# Minibinder variants against a MarR family regulator

The target is a DNA-binding MarR family transcriptional regulator from Microbacteriaceae.

Target sequence: MTDHNFDSDLRMTIQRLSRRLRAERADETISDGQLSVLAALAKDGPLGLSELSRRERVTPPSMNRTVGALVDAGYTSRVASTEDGRKVVIDLTAEGRRMIEETRQRRDAWFSRRLAELTDDQRQSLAAAAPILRELADS

Starting binder sequence: GDKELKKLLKKIEKRIKRMLKKAVKKLGKKAFKIKAVYKLQKDLFDWAWEKGGDKMDDEAVDTVFQIVHISVSKAVAKLKKKMGVPQ

Predicted structure:
Amino acid sequence: MTDHNFDSDLRMTIQRLSRRLRAERADETISDGQLSVLAALAKDGPLGLSELSRRERVTPPSMNRTVGALVDAGYTSRVASTEDGRKVVIDLTAEGRRMIEETRQRRDAWFSRRLAELTDDQRQSLAAAAPILRELADS
Amino acid sequence: GDKELKKLLKKIEKRIKRMLKKAVKKLGKKAFKIKAVYKLQKDLFDWAWEKGGDKMDDEAVDTVFQIVHISVSKAVAKLKKKMGVPQ
């Protein structure tokens, strides 16, 4: 009897669902790492290079290259910090805001369409599972 | 510390002049296009990182990033004016 089959199957199922959600994006030329930077900026506002580097667990030169690619794509810019006008921070452009919002909308729409195909019993099972999954993610 | 960072910043300022002159010699007025300026800023940051990078704390990293961005932009603007290139 293999209890580890359930554990492994559940983990891989969650990973597969996550990959399906991430495939829904407005710009398929943008990497997951680049999207992660855009999401951080959308959530927390302008951030410095060192802060982004720590969040993404990469070196400052690597993050500088990521930021440069996003500037080239028109999604971010380098701006003076409102908190310290001498500091240069990275912020979303209007185009970057539109792209990350469109990506969110596509992911929500895809998932809603999938959930709408479920039976009432299946939806109830997921509703019961959601707080358990949240607890697993938060611990 | 502060002493090493100040030395690095002075080296950065000197290197901007050489790198910008080389870029203009190679590319002419195309050296002032936004992508060429970004490449220069990126190359300069990479150079500065090789000089002291893993010893720099967050404040030093952000200061170098700031100086590279600001000082290159100022040097480009100054040289564009000297050469009669429109902003």

All structures here are modeled, so every effect on binding is a prediction, not a measurement.

## Binder helix 3, from target S50 to V88

The first mutant carries D58R and V61D, and it underperforms the starting design badly in silico. Originally, binder D58 forms a salt bridge with target R54, while binder V61 rests against target S50 and P60. The mutant cannot be placed on the target with confidence. Charge repulsion at R54 and the cost of burying a carboxylate are both plausible causes. The start remains the baseline, the best design so far.

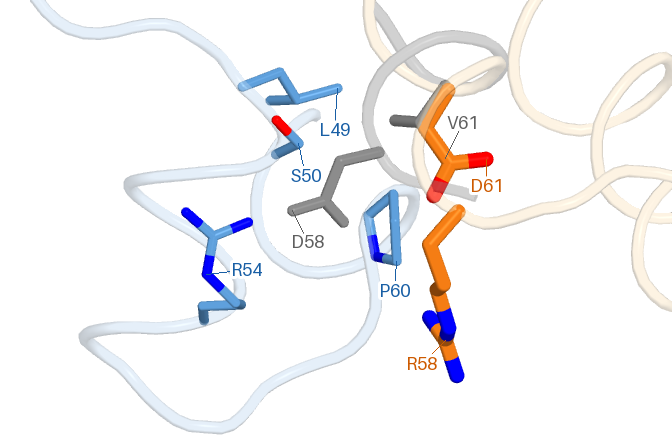
D58R and V61D overlaid on the earlier pose, with old side chains gray, new ones orange, and target L49, S50, R54 and P60 blue. Throughout, dashed lines are the polar contacts of just the one model drawn; only those that persist from model to model count as bonds in the text.

With H69Y and I70L, predicted binding is essentially unchanged. Tyrosine lies against target R78 and V88 as histidine does, and leucine takes over isoleucine's contact with V88. Binder K42 also reaches target R65. This strand surface seems to accept similar side chains, and neither swap is kept.

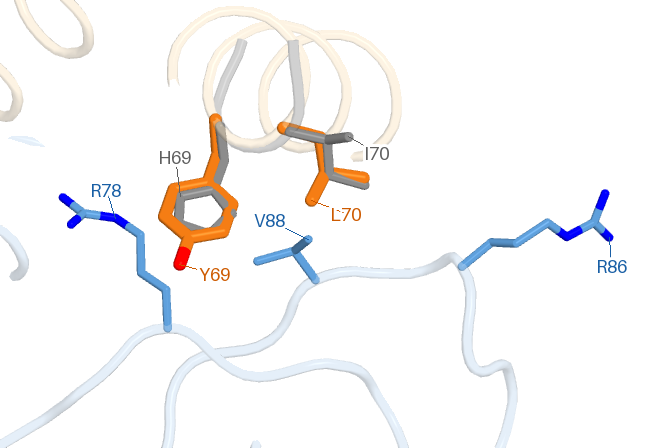
H69Y and I70L beside target R78, R86 and V88.

## Contacts with the target's helices

Y38A with F45L, both in binder helix 2, comes out behind in the prediction. Alanine loses tyrosine's contact with target V71. Phenylalanine spans target L49, P60, P61 and N64, whereas leucine only grazes N64. Lost nonpolar packing is the likely cost, though its division between the swaps is unknown.

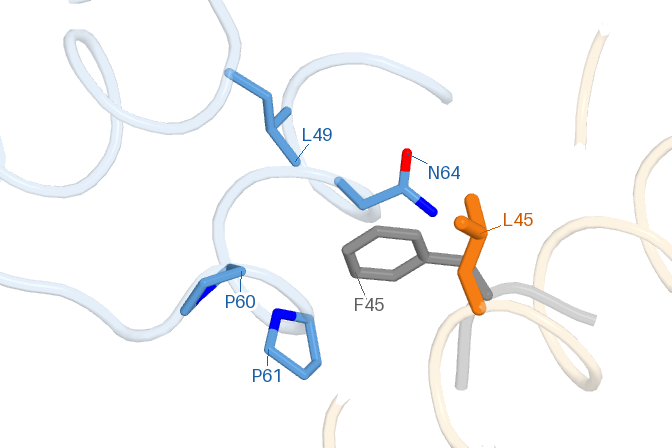
F45L with target L49, P60, P61 and N64.

Pairing Y38T with D58E gives a better predicted binder. Threonine still touches target V71 and adds a hydrogen bond to target D72, while glutamate preserves the salt bridge to target R54. Elsewhere, binder K35 meets target D72, binder K42 meets target R65, and binder Q41 hydrogen-bonds to target R78. A smaller residue at 38 may let helix 2 settle closer. Both swaps enter the baseline.

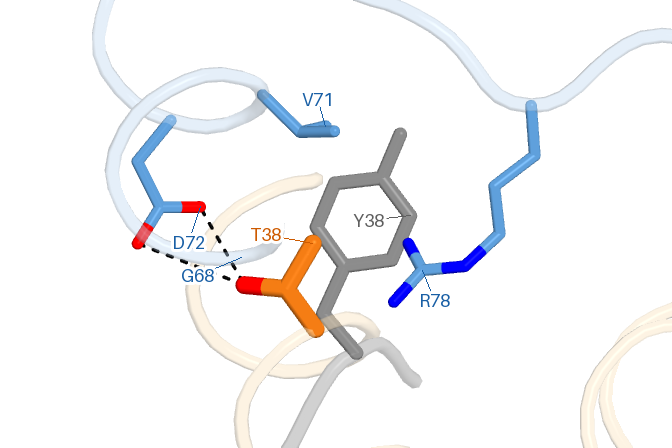
Y38T with target G68, V71, D72 and R78.

E58D, which restores the aspartate, is expected to reduce affinity. Either acid touches target S50 and pairs with target R54, so the contacts do not explain the difference. Glutamate's extra reach may ease the pairing in this particular design, and E58 stays.

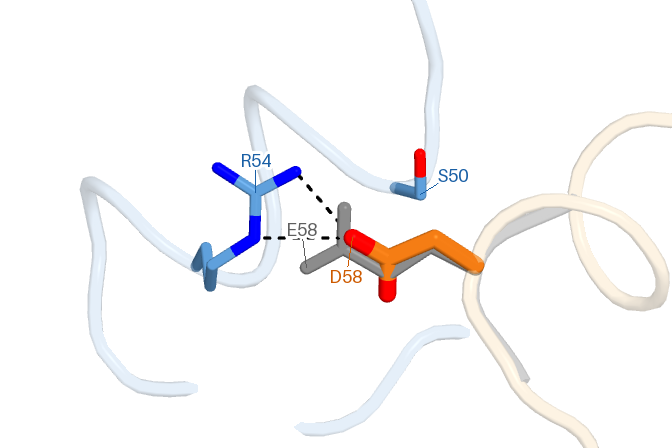
E58D beside target S50 and R54.

## The target's strand around V88

Q66S, in binder helix 3, outperforms the baseline in silico. Glutamine hydrogen-bonds to the backbone of target R86, in a loop. Serine bonds instead to the backbone of target V88, in a strand, and sits against K87 and V88. Binder D62 gains a bond to the target L49 backbone, and binder F65 reaches target N64, suggesting that the short side chain allows a closer fit. S66 is carried forward.

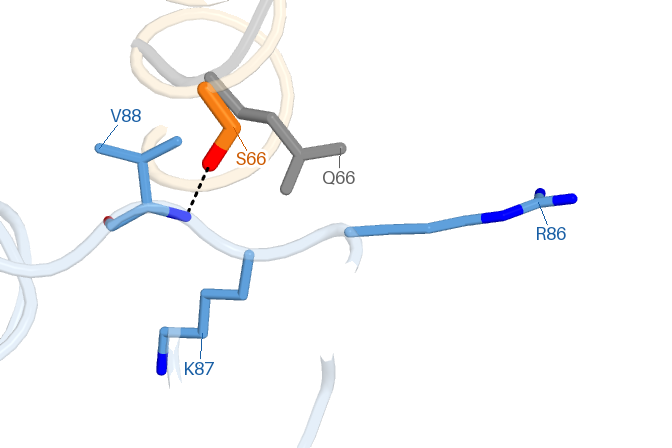
Q66S with target R86, K87 and V88.

T38H together with F65I makes a poorer predicted binder. Histidine keeps the hydrogen bond to target D72 but loses threonine's snug fit against target G68 and D72. Binder F65 covers target L49, N64, R78, V88 and I90, of which isoleucine reaches only L49. Binder Q41 also loses its bond to target R78, although binder H69 gains one. The missing phenyl ring is a likely cause, but the swaps are not separated.

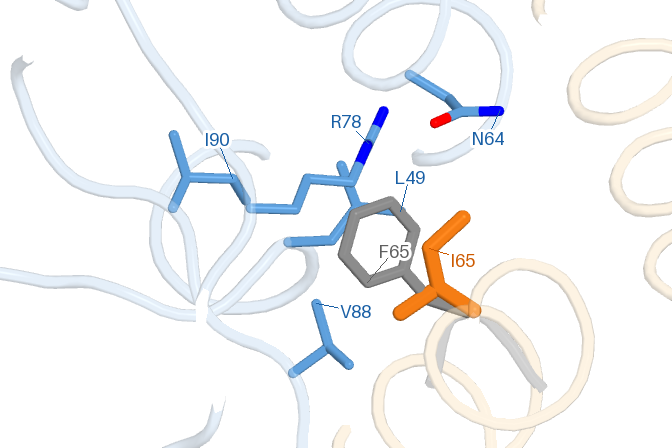
F65I among target L49, N64, R78, V88 and I90.

## Around target P60 and R54

For F45D with E58R, predicted binding is sharply reduced. Aspartate hydrogen-bonds to target N64 but gives up phenylalanine's contacts with target L49 and P60. Arginine puts a positive charge beside target R54, where the baseline has a salt bridge. The binder shifts, and its T38 loses the bond to target D72. A new salt bridge from binder D46 to target R65 apparently cannot offset the lost packing and the repulsion.

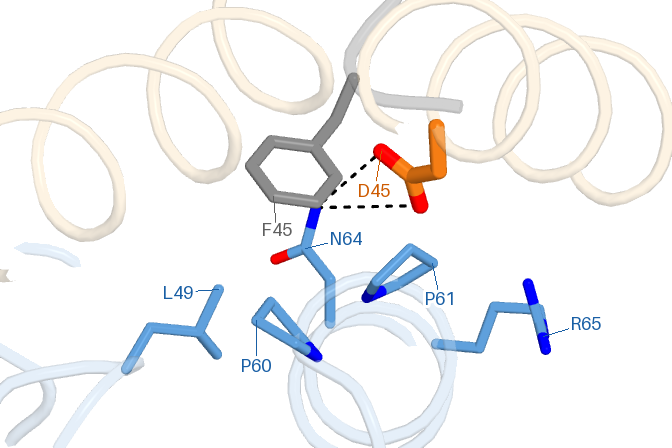
F45D with target L49, P60, P61, N64 and R65.

The mutant combining I34L and E58Y underperforms in silico. Leucine, in binder helix 2, makes firmer contact with target V71 than isoleucine does. Tyrosine lies against target S50 and R54 but cannot form glutamate's salt bridge, and the bond from binder Q41 to target R78 disappears. Losing the charge pair is a plausible explanation.

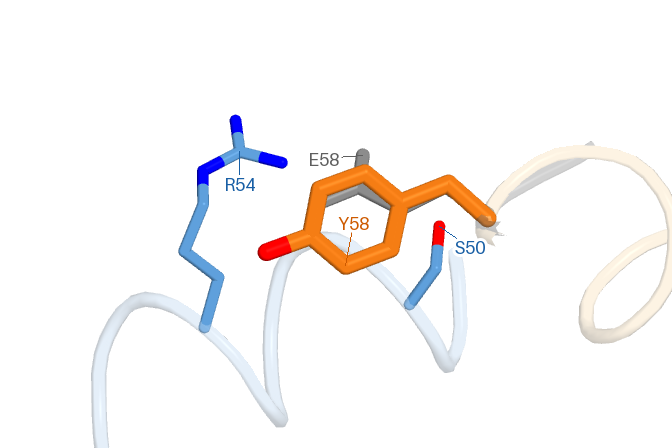
E58Y beside target S50 and R54.

E58D, now made in the baseline containing S66, comes out about level in the prediction. Both acids again touch target S50 and pair with target R54. Glutamate's earlier advantage therefore seems to depend on the surrounding design, with charge mattering more consistently than length. The baseline keeps E58.

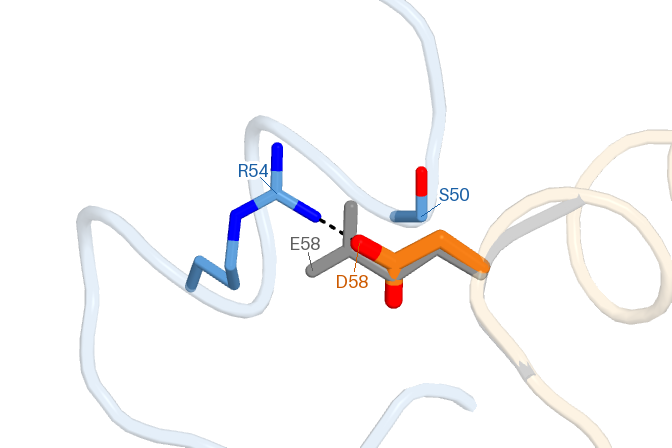
E58D with target S50 and R54.

## Target V71, D72 and the neighboring strands

I34L alone leaves predicted binding about the same and is not kept. Isoleucine only skims target V71 and D72, while leucine rests on V71 to no evident benefit. This points to E58Y as the costly swap in the earlier pair.

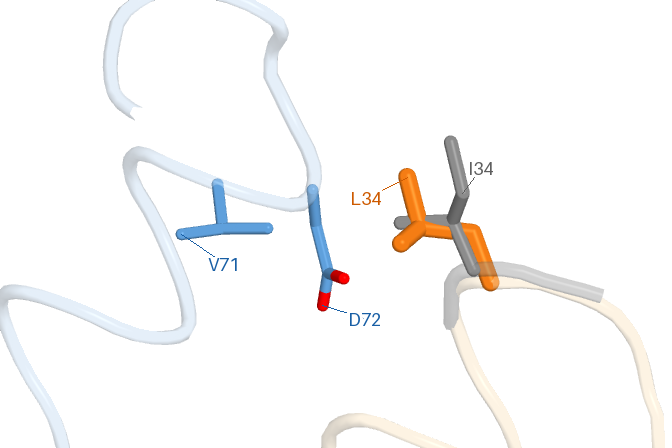
I34L near target V71 and D72.

F65L plus H69N comes out far behind in the prediction. Leucine retains only target L49 from phenylalanine's broad footprint, and asparagine scarcely reaches target R78 and V88, where histidine rests. The hydrogen bonds from binder T38 to target D72 and from binder Q41 to target R78 also go. Removing both rings probably uncovers the strand surface and loosens the binder's neighboring helix.

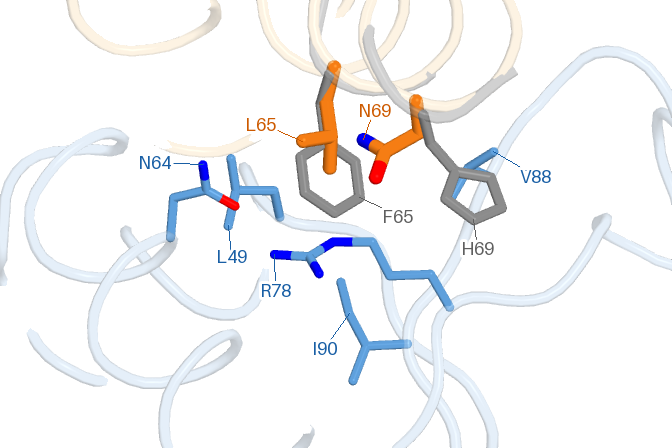
F65L and H69N with target L49, N64, R78, V88 and I90.

The single swap S66N is expected to reduce affinity greatly. Like serine, asparagine touches target K87 and V88 and bonds to the V88 backbone, so the local contacts offer no explanation. Farther away, binder T38 loses target D72, and binder Q41 loses its bond to target R78. Fitting a larger side chain here may tilt the binder, which would also agree with serine's advantage over glutamine.

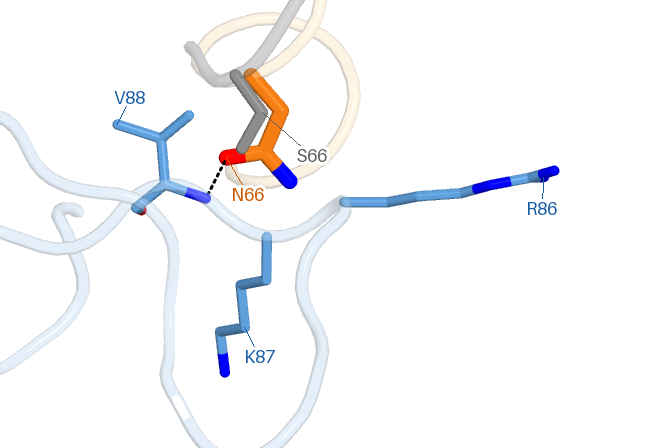
S66N with target R86, K87 and V88.

## Binder helix 2 and the interface rim

With K42I and I67A, predicted binding is improved. Isoleucine lies against target R65 as lysine does, but without a positive charge. Binder D46 now forms a salt bridge with that arginine, and binder Q41 adds a hydrogen bond to target N64 and packing against target R78, while binder F65 leaves N64. Neither residue at binder position 67 makes lasting target contact. Relief of repulsion near R65 is a reasonable inference, though an indirect effect of I67A cannot be excluded. Both swaps join the baseline.

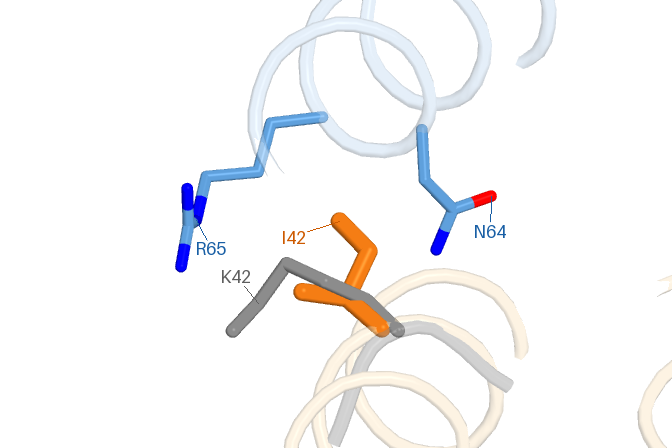
K42I beside target N64 and R65.

K51N performs on a par with the baseline in silico and is not adopted. Neither lysine nor asparagine at this helix 2 position engages the target consistently. Binder E58 no longer sits close to the like-charged target E51, with no apparent gain.

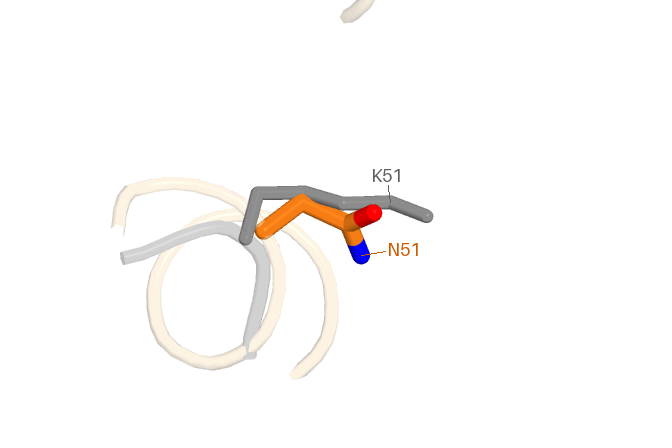
K51N, with no target residue close enough to be drawn.

## The nonpolar patches and their edges

H69E is expected to have little effect on affinity. Glutamate keeps histidine's contacts with target R78 and V88 and adds a salt bridge to R78. The cost of taking water away from the charges may cancel their attraction. H69 stays.

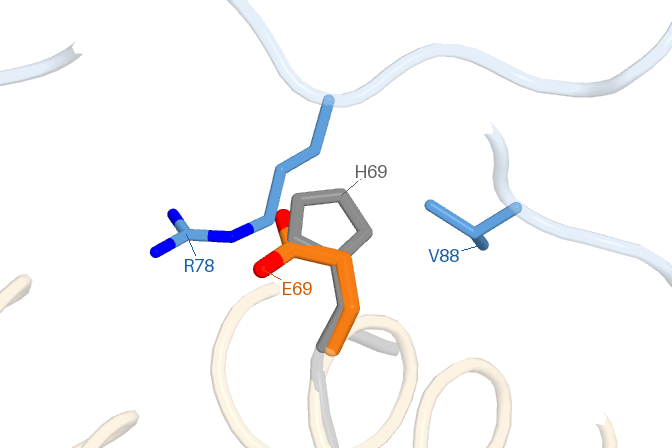
H69E beside target R78 and V88.

When I34L is made in the baseline containing I42 and A67, predicted binding is again essentially unchanged. Leucine trades isoleucine's glancing contacts with target V71 and D72 for a steadier one with V71. The position appears peripheral, and I34 is retained.

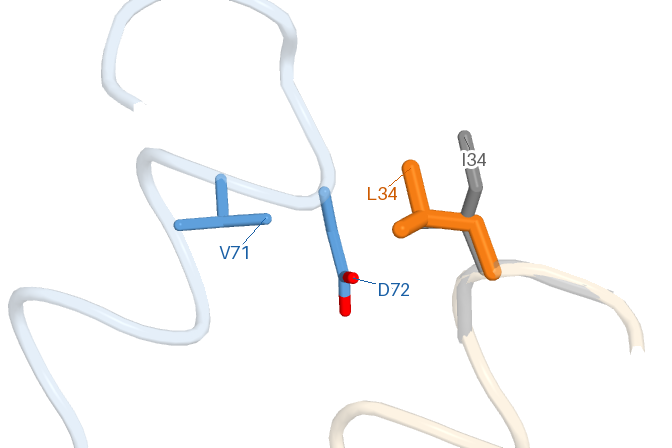
I34L with target V71 and D72.

F45Y with I70V is a comparable predicted binder. Tyrosine covers target L49, P60, P61 and N64 just as phenylalanine does, suggesting that the aromatic ring is what this patch needs. The shorter valine keeps only a trace of isoleucine's contact with target V88. Neither swap is carried forward.

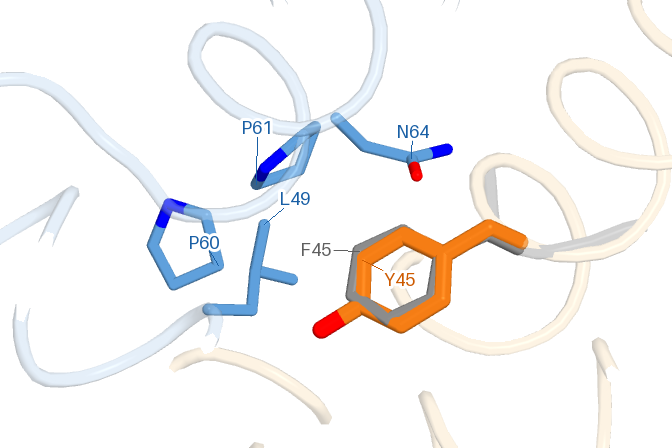
F45Y with target L49, P60, P61 and N64.

## The whole interface

The best design in the series carries Y38T, K42I, D58E, Q66S and I67A. It comes out far ahead of the start in the prediction, and its interface is modeled with confidence.

Final binder sequence: GDKELKKLLKKIEKRIKRMLKKAVKKLGKKAFKIKAVTKLQIDLFDWAWEKGGDKMDEEAVDTVFSAVHISVSKAVAKLKKKMGVPQ

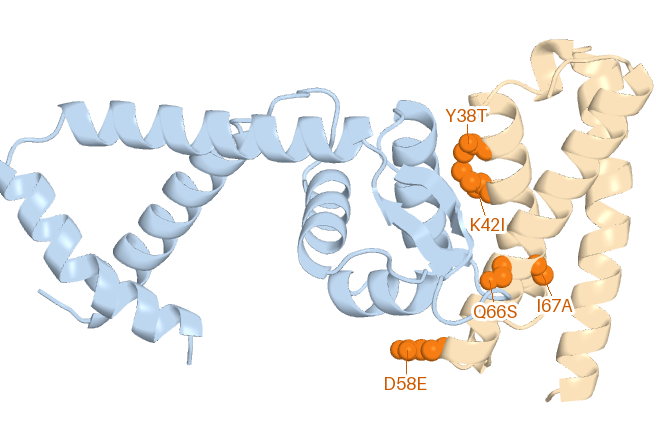
The final complex, with the target pale blue, the binder pale orange and the side chains that differ from the start as orange spheres.

The predictions favor a binder with two aromatic anchors. Phenylalanine or tyrosine at binder position 45 covers target L49, P60 and P61, with binder W49 and V61 alongside. Binder F65 spans target L49 and the strand residues R78, V88 and I90. Every mutant that removes either ring falls behind, although each carries a second swap.

Around these anchors, the models favor short hydrogen-bonding side chains: serine at binder position 66 for the target V88 backbone and, less certainly, threonine at 38 for target D72. An acid at binder position 58 suits target R54, with glutamate matching or beating aspartate. A nonpolar residue at 42 appears to suit target R65, leaving it to pair with binder D46. Binder Q41 and D62 supply further polar contacts but are never varied. Binder positions 34, 51, 69 and 70 tolerate some substitution without predicted gain.

The predictions argue against asparagine or glutamine at binder position 66 and, on the evidence of paired swaps, against smaller anchors, a positive or neutral residue at 58, and a charge at 61.